# Tuning a helical minibinder against a peroxiredoxin

The starting design is a 63-residue minibinder that lays two helices against a thioredoxin-dependent peroxiredoxin from Actinomycetota.

Target: MSRGVDVGDLAPDFTLPGTGARSYSLSQFRGSPVVLVFYPGDNTPVCTKQLCSYNDELSQFAGLSAQVLGISAQDVASHETFAAKHGFKFPLLSDTDKSVHRAYGVLGLMDMPRRSVFVLDGAGVIRYAHRAVLGVTYRPVRELVDAIAAIH

Starting design: QKSRLEILKELYQAMYYKAEAIVVARDEERGDNDDDDDDDDDDIEAIAAAIMIIFVIYFYRLL

Structure prediction before any mutation:
């Protein structure tokens, strides 16, 4: 059955609240690559390791003009605490009803979000997609950077 | 009052995060010198997923 969107599709648009007391629409990032990072939950072991890794190497994404956005189902207050604790320099967006998770086809067993990463080009077209089977592992920065570089 | 499905979802989530903690602990024991293969990550994902499915079936029958 349909898995949601995949490489070559236009990424579904959304507007979500996020860190910095801001609302984020995917369409506002047109003109630049976007890395969408769906993670199961704030303050969990693998999520922390993954997002810290991306934050530690954020300059590599910035060097390619790529915007990283984290998305999970916890509310903005949880995201603000999580981001402040680890010094994350990229926004965390809140999809509490999981409608965006569903649109991207990243819900797994028991409605549990699958750890997933999408790389979008400047036109909002998906150029890379990875949905973990369970999500106890995450994709390294090098893999995502290579995907962004391959857009050209 | 929680439904049986809601109880199962909460149990699944708790087990999932325990699995995360186990994987992180394993990675720390292996040290930074390991050149982990992407195939190893795929194997860990498949094994963990199979175990989680078995727990779901088991607990569903208990509820």
């Amino acid at each position: 059955m349909s898995r949601g969107v995949d490489v070559g599709d236009l990424a579904p648009d959304f507007t979500l609240p996020g860190t910095g007391a801001r609302s984020y629409s995917l369409s506002q990032f047109r003109g630049s690559p976007v890395v969408l990072v769906f993670y199961p939950g704030d303050n969990t072991p693998v999520c922390t390791k993954q997002l810290c890794s991306y934050n530690d190497e954020l300059s590599q994404f910035a060097g390619l003009s790529a915007q990283v956005l984290g998305i999970s189902a916890q509310d903005v207050a949880s995201h603000e605490t999580f981001a402040a604790k680890h010094g994350f320099k990229f926004p965390l967006l809140s999809d509490t009803d999981k409608s965006v998770h569903r649109a991207y086809g990243v819900l797994g067993l028991m409605d549990m979000p699958r750890r997933s990463v999408f790389v979008l080009d400047g036109a909002g077209v998906i150029r890379y997609a990875h949905r973990a089977v369970l999500g106890v592992t995450y994709r390294p920065v090098r893999e995502l950077v290579d995907a962004i570089a391959a857009i050209h | 009052q929680k439904s049986r499905l809601e109880i199962l979802k909460e149990l699944y989530q708790a087990m999932y995060y325990k699995a995360e903690a186990i994987v992180v602990a394993r990675d720390e024991e292996r040290g930074d010198n390991d050149d982990d293969d992407d195939d190893d990550d795929d194997d860990i994902e498949a094994i963990a997923a199979a175990i989680m499915i078995i727990f779901v079936i088991y607990f569903y029958r208990l509820l």

Helix 1 of the binder runs from the target's M110 and M112, past R115, to P45, V46 and K49. Helix 2 lies along the target loop around L134 to T137. All structures and effects here come from computation, not experiment. Each mutant is made from, and compared with, the working design, the best one so far.

## Mutant 1

Changing I to F at position 44 weakens predicted binding. In helix 2, I44 only grazes the target's V136 and T137. A rigid ring may be too bulky here, although the mutant has no reliable placement to confirm this.

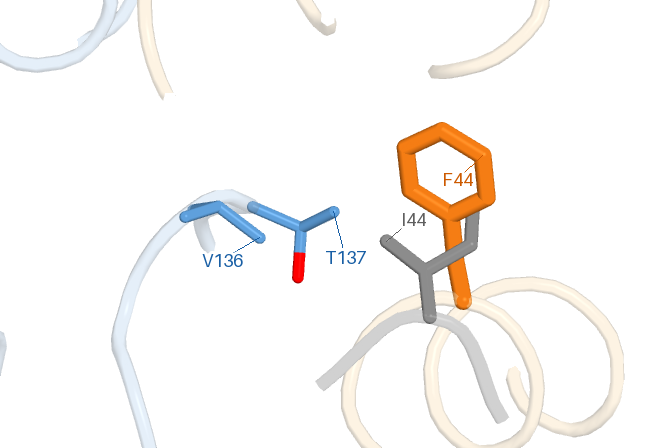
I to F at position 44 near target V136 and T137, with the old side chain gray, the new one orange and target residues blue. Only one of the repeated predictions is pictured each time, with dashes for its possible hydrogen bonds; the description keeps to bonds found in a majority of the models.

## Mutant 2

With A to F at position 21 and E to T at position 45, the binder is far less likely to bind, by the model. Binder A21 brushes target P45, while binder E45 hydrogen-bonds to the target backbone from L134 to T137. Threonine is probably too short to do likewise, but the complex is uncertain and either change could be responsible.

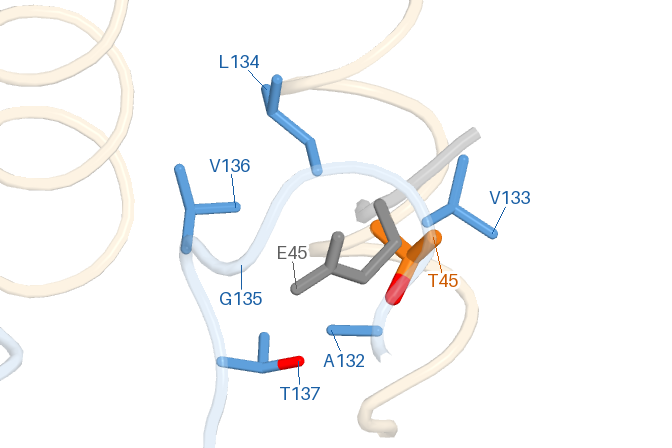
E to T at position 45, overlaid on the earlier pose, beside target A132 to T137.

## Mutant 3

Three helix 1 changes, K to N at position 9, Y to D at position 16 and A to F at position 21, greatly reduce predicted binding. Binder K9 rests on target M110, and Y16 nestles among target P40, M112 and L134 to V136. A small, charged aspartate would suit that largely nonpolar pocket poorly, though no dependable structure emerges.

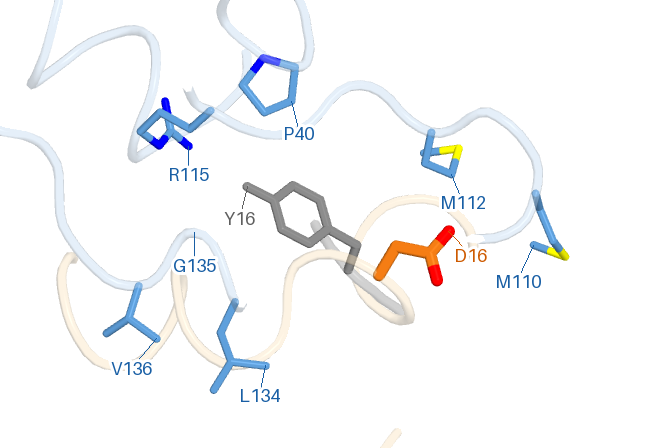
Y to D at position 16 with target P40, M112, R115 and L134 to V136.

## Mutant 4

The modelled interaction gets weaker with L to F at position 8 and Y to V at position 17. Binder L8 touches target M110, and Y17 covers target T44 and M112. Valine may lack the reach, or phenylalanine may crowd the methionine; the pose is too doubtful to tell.

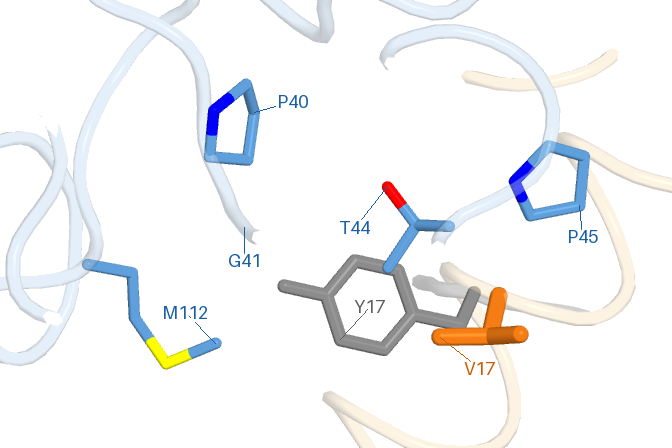
Y to V at position 17 near target P40, T44, P45 and M112.

## Mutant 5

After Y to N at position 12 alone, predicted binding is much weaker. The tyrosine lies against the target's L109, M110 and M112. The mutant cannot be placed reliably, but a small polar amide probably covers this greasy patch poorly.

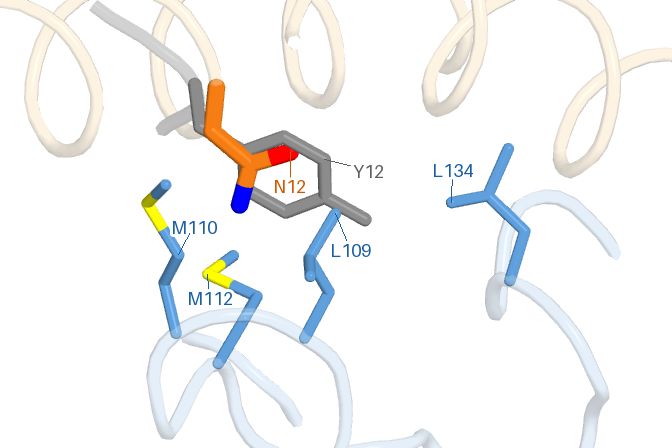
Y to N at position 12 beside target L109, M110, M112 and L134.

## Mutant 6

Combining K to I at position 9, A to I at position 19 and E to Y at position 20 sharply reduces predicted binding. Binder K9 touches target M110, and A19 skims target V136. E20 hydrogen-bonds to target T44 and V46 and forms a salt bridge with R115. Losing that charge is a plausible cause, though the new arrangement is unresolved.

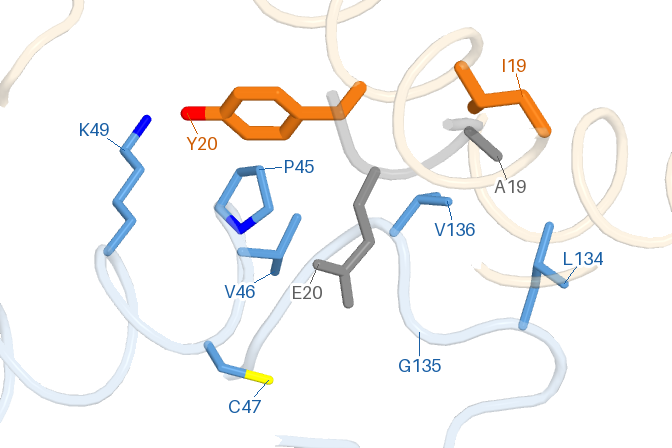
E to Y at position 20 and A to I at position 19, near target P45 to C47 and L134 to V136.

## Mutant 7

With Y to F at position 12 and E to I at position 45, the design is predicted to bind far more weakly. Phenylalanine keeps a ring for the target's methionines, but an isoleucine side chain cannot hydrogen-bond to the target loop. That makes position 45 the likelier cause, with no trustworthy pose to check.

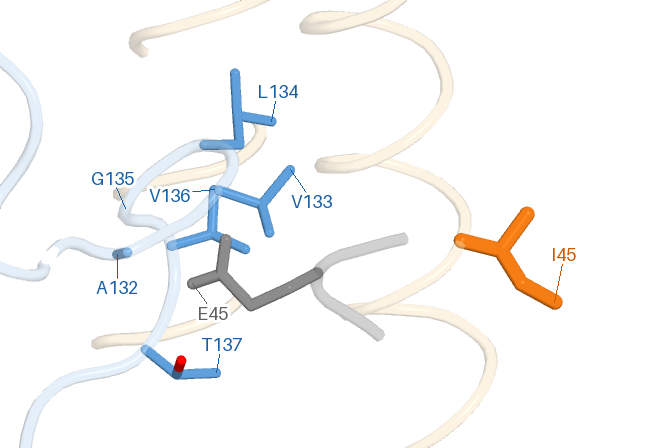
E to I at position 45, overlaid on the earlier pose, beside target A132 to T137.

## Mutant 8

Changing D to K at position 38 improves predicted binding. In helix 2, the aspartate sits near the target's E143, another negative charge. Removing that repulsion probably helps, even though the lysine comes close to the positive target R139. This mutant becomes the working design.

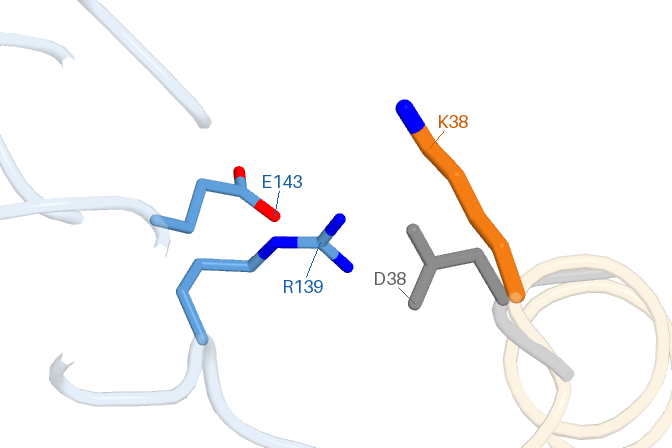
D to K at position 38 with target R139 and E143.

## Mutant 9

Predicted binding is weaker with Y to F at position 16 and E to D at position 45. Binder F16 gives up hydrogen bonds to target R115 and G135 and contact with M112. The shorter D45 bonds to the target backbone from V133 to V136 but no longer reaches T137. Binder E20 also loses its bond to target V46. A new salt bridge from binder D42 to target R139 apparently does not compensate.

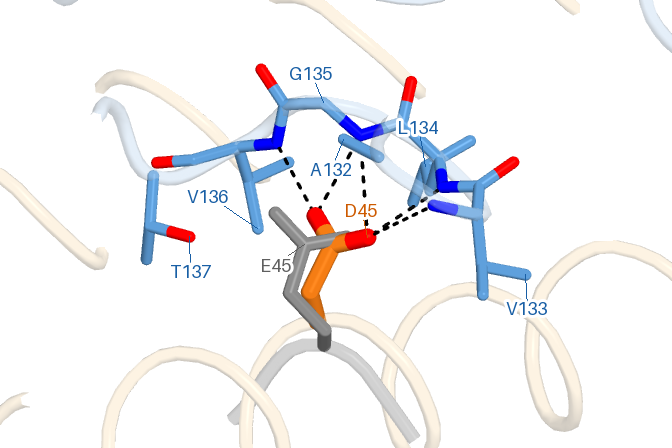
E to D at position 45 beside target A132 to T137.

## Mutant 10

With A to L at position 19 and D to N at position 32, the design is predicted to bind more tightly. Binder L19 still only skims target V136, and N32, in the loop, just reaches target K49. Elsewhere, binder A48 settles onto target V136 and V56 onto M110, hinting at a snugger helix 2. Both changes enter the working design, their separate effects unknown.

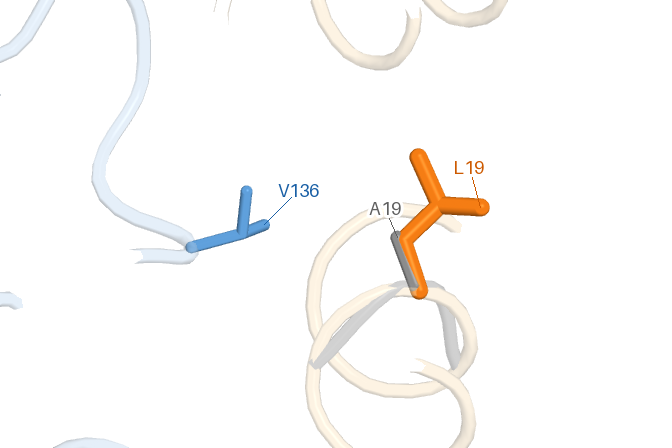
A to L at position 19 next to target V136.

## Mutant 11

Making E to Q at position 20, D to G at position 35 and D to E at position 36 leaves the modelled interaction much weaker. Binder Q20 keeps its contacts with target P45 and V46 but loses the salt bridge to R115. In the binder's loop, G35 grazes the target, E36 makes no lasting contact, and D34 gains hydrogen bonds to target S53 and Y138, apparently too little to offset the loss.

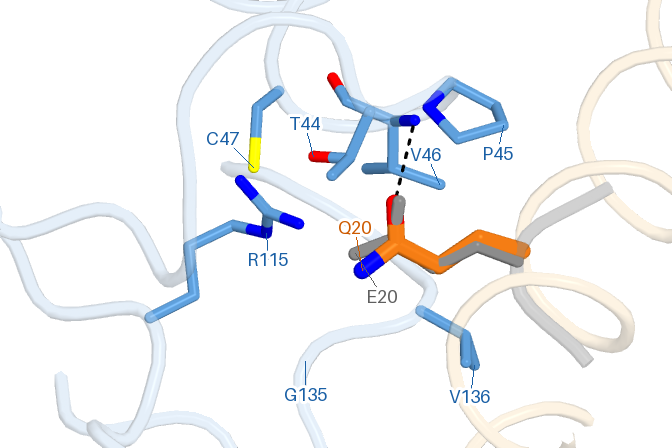
E to Q at position 20 with target T44 to C47 and R115.

## Mutant 12

By itself, E to Q at position 20 greatly reduces predicted binding. Glutamine is similar in size and still bonds to the backbone of target V46, but it is neutral. The salt bridge to target R115 disappears, as does binder Y16's hydrogen bond to that arginine. The charge thus seems essential, and its loss could alone explain mutant 11.

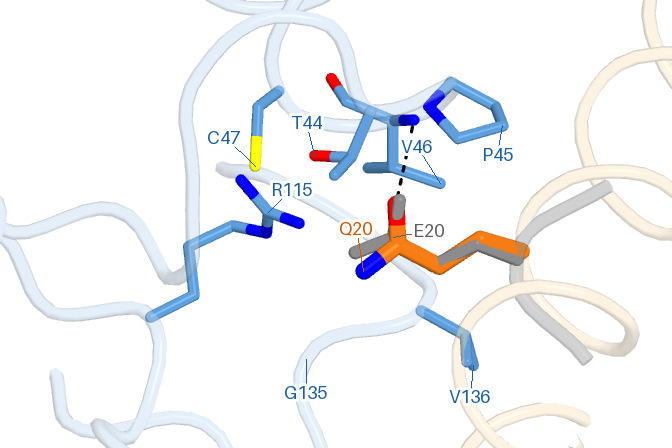
The single change E to Q at position 20, with target P45, V46 and R115.

## Mutant 13

Together, E to Q at position 20, V to I at position 24 and D to E at position 36 make binding far less likely, by the model. Binder I24 adds target K49 to its contacts with P45 and V46, while E36 stays clear. The extra packing does not appear to replace the missing salt bridge.

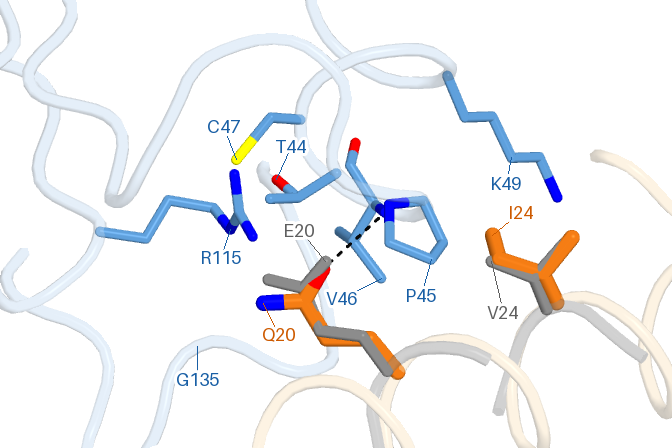
E to Q at position 20 and V to I at position 24, with target P45, V46, K49 and R115.

## Mutant 14

Predicted binding falls steeply with Y to I at position 12, V to L at position 24 and K to D at position 38. Binder I12 loses target L109, and Y16 slips off target P40 and M112, while L24 gains target K49. Binder D38 pairs with target R142 but again approaches E143. Poorer packing and renewed repulsion may both contribute.

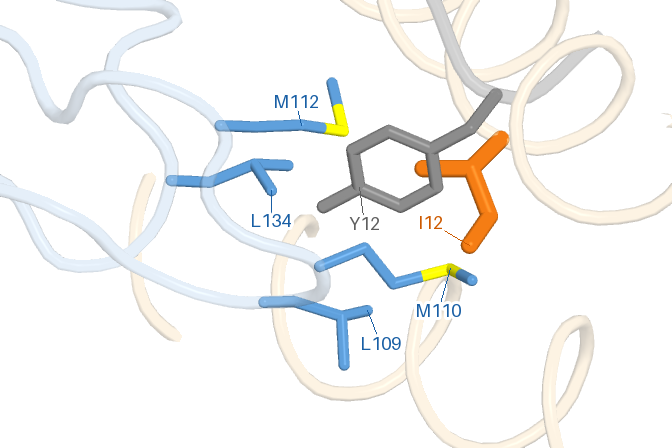
Y to I at position 12 beside target L109, M110, M112 and L134.

## Mutant 15

With L to K at position 5, E to K at position 28 and A to E at position 49, predicted binding is essentially unchanged. Neither lysine holds a contact with the target. Binder E49 leans on target V133 and L134 without evident benefit, and the working design stays as it is.

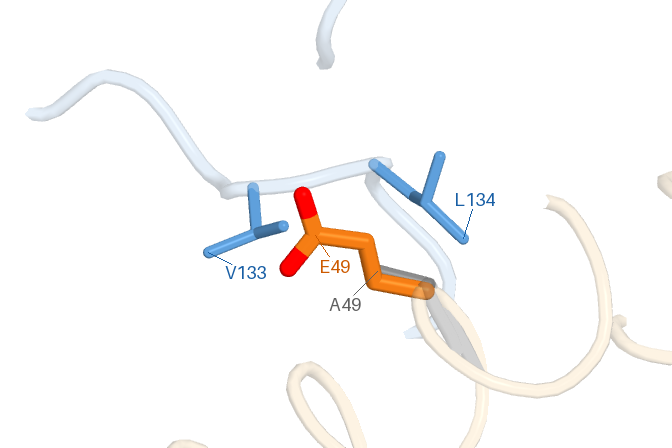
A to E at position 49 near target V133 and L134.

## Mutant 16

Pairing E to Q at position 20 with E to D at position 45 strongly reduces predicted binding. The salt bridge to target R115 is lost, and binder D45 falls short of target T137. Since Q20 alone is very costly, the aspartate's share is unclear.

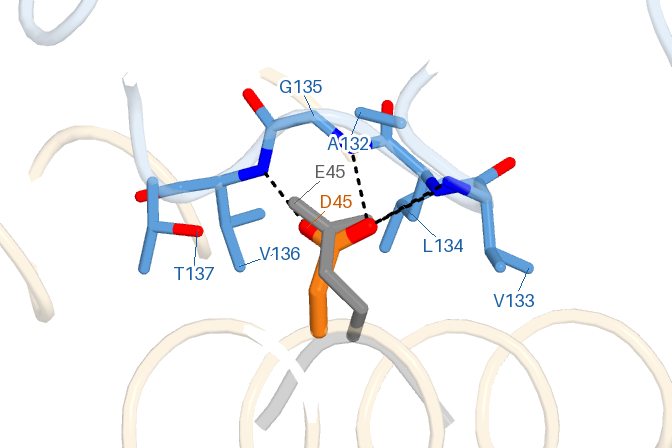
E to D at position 45 along target A132 to T137.

## Mutant 17

The modelled interaction gets far weaker with D to Q at position 27 and E to Y at position 45. Binder D27 forms a salt bridge with target K49, which glutamine cannot, and tyrosine is unlikely to reproduce glutamate's several bonds to the target loop. No convincing complex is found.

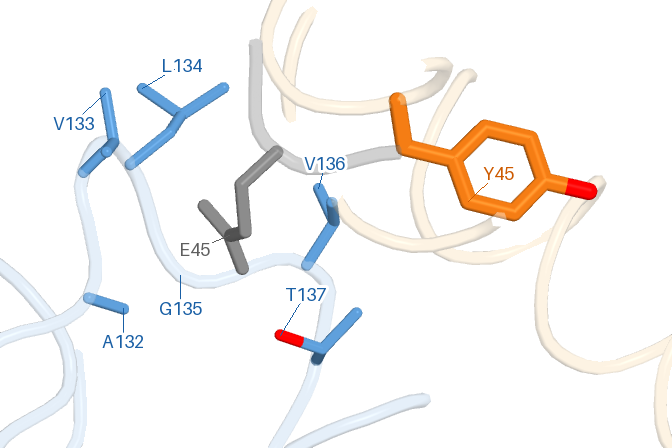
E to Y at position 45, overlaid on the earlier pose, beside target A132 to T137.

## Mutant 18

With Y to F at position 16, A to L at position 21 and D to E at position 36, predicted binding is stronger. Binder L21 presses on target P45, which alanine only brushed, and Y17 shifts from target M112 to P45. Binder K9 gains target M112, Y12 gains target L134, and E36 remains free. F16 keeps most of its pocket without the hydroxyl, which suggests, without proving, that D45 is the problem in mutant 9. All three changes are kept.

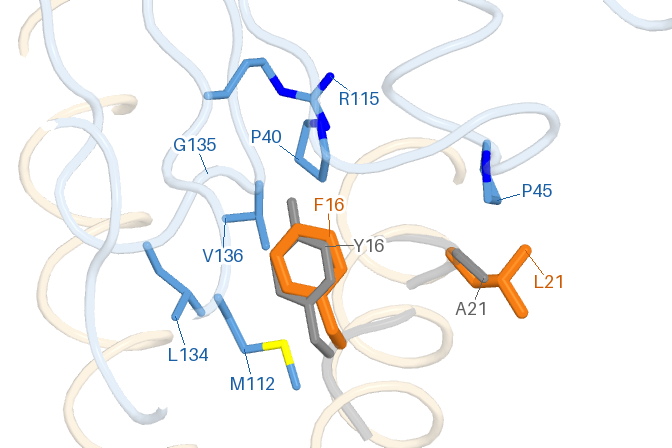
Y to F at position 16 and A to L at position 21, with target P40, P45, R115 and L134 to V136.

## What the target wants

Mutant 18 is the best design overall, with a confidently modelled interface and much stronger predicted binding than the start. It carries F16, L19, L21, N32, E36 and K38.

Final design: QKSRLEILKELYQAMFYKLELIVVARDEERGNNDDEDKDDDDDIEAIAAAIMIIFVIYFYRLL

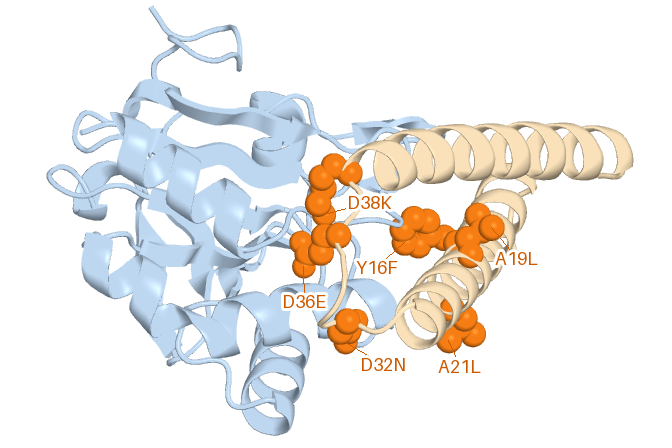
The final complex, target pale blue and binder pale orange, with side chains that differ from the start as orange spheres.

The predictions favor two glutamates on the binder. E20 pairs with target R115, and even glutamine is a poor substitute. E45 grips the target backbone from V133 to T137; every mutant replacing it fares worse, though each carries another change too.

Around these anchors, the predictions favor nonpolar cover: binder Y12 over target L109, M110 and M112, an aromatic ring at binder position 16 between target P40 and V136, and binder Y17, L21 and V24 around target P45. At the edge, binder D27 pairs with target K49, and lysine is preferred to aspartate at binder position 38.

They argue against neutralizing binder position 20, shrinking the binder's aromatics to small polar residues, putting phenylalanine at binder position 44, or placing a negative charge beside target E143.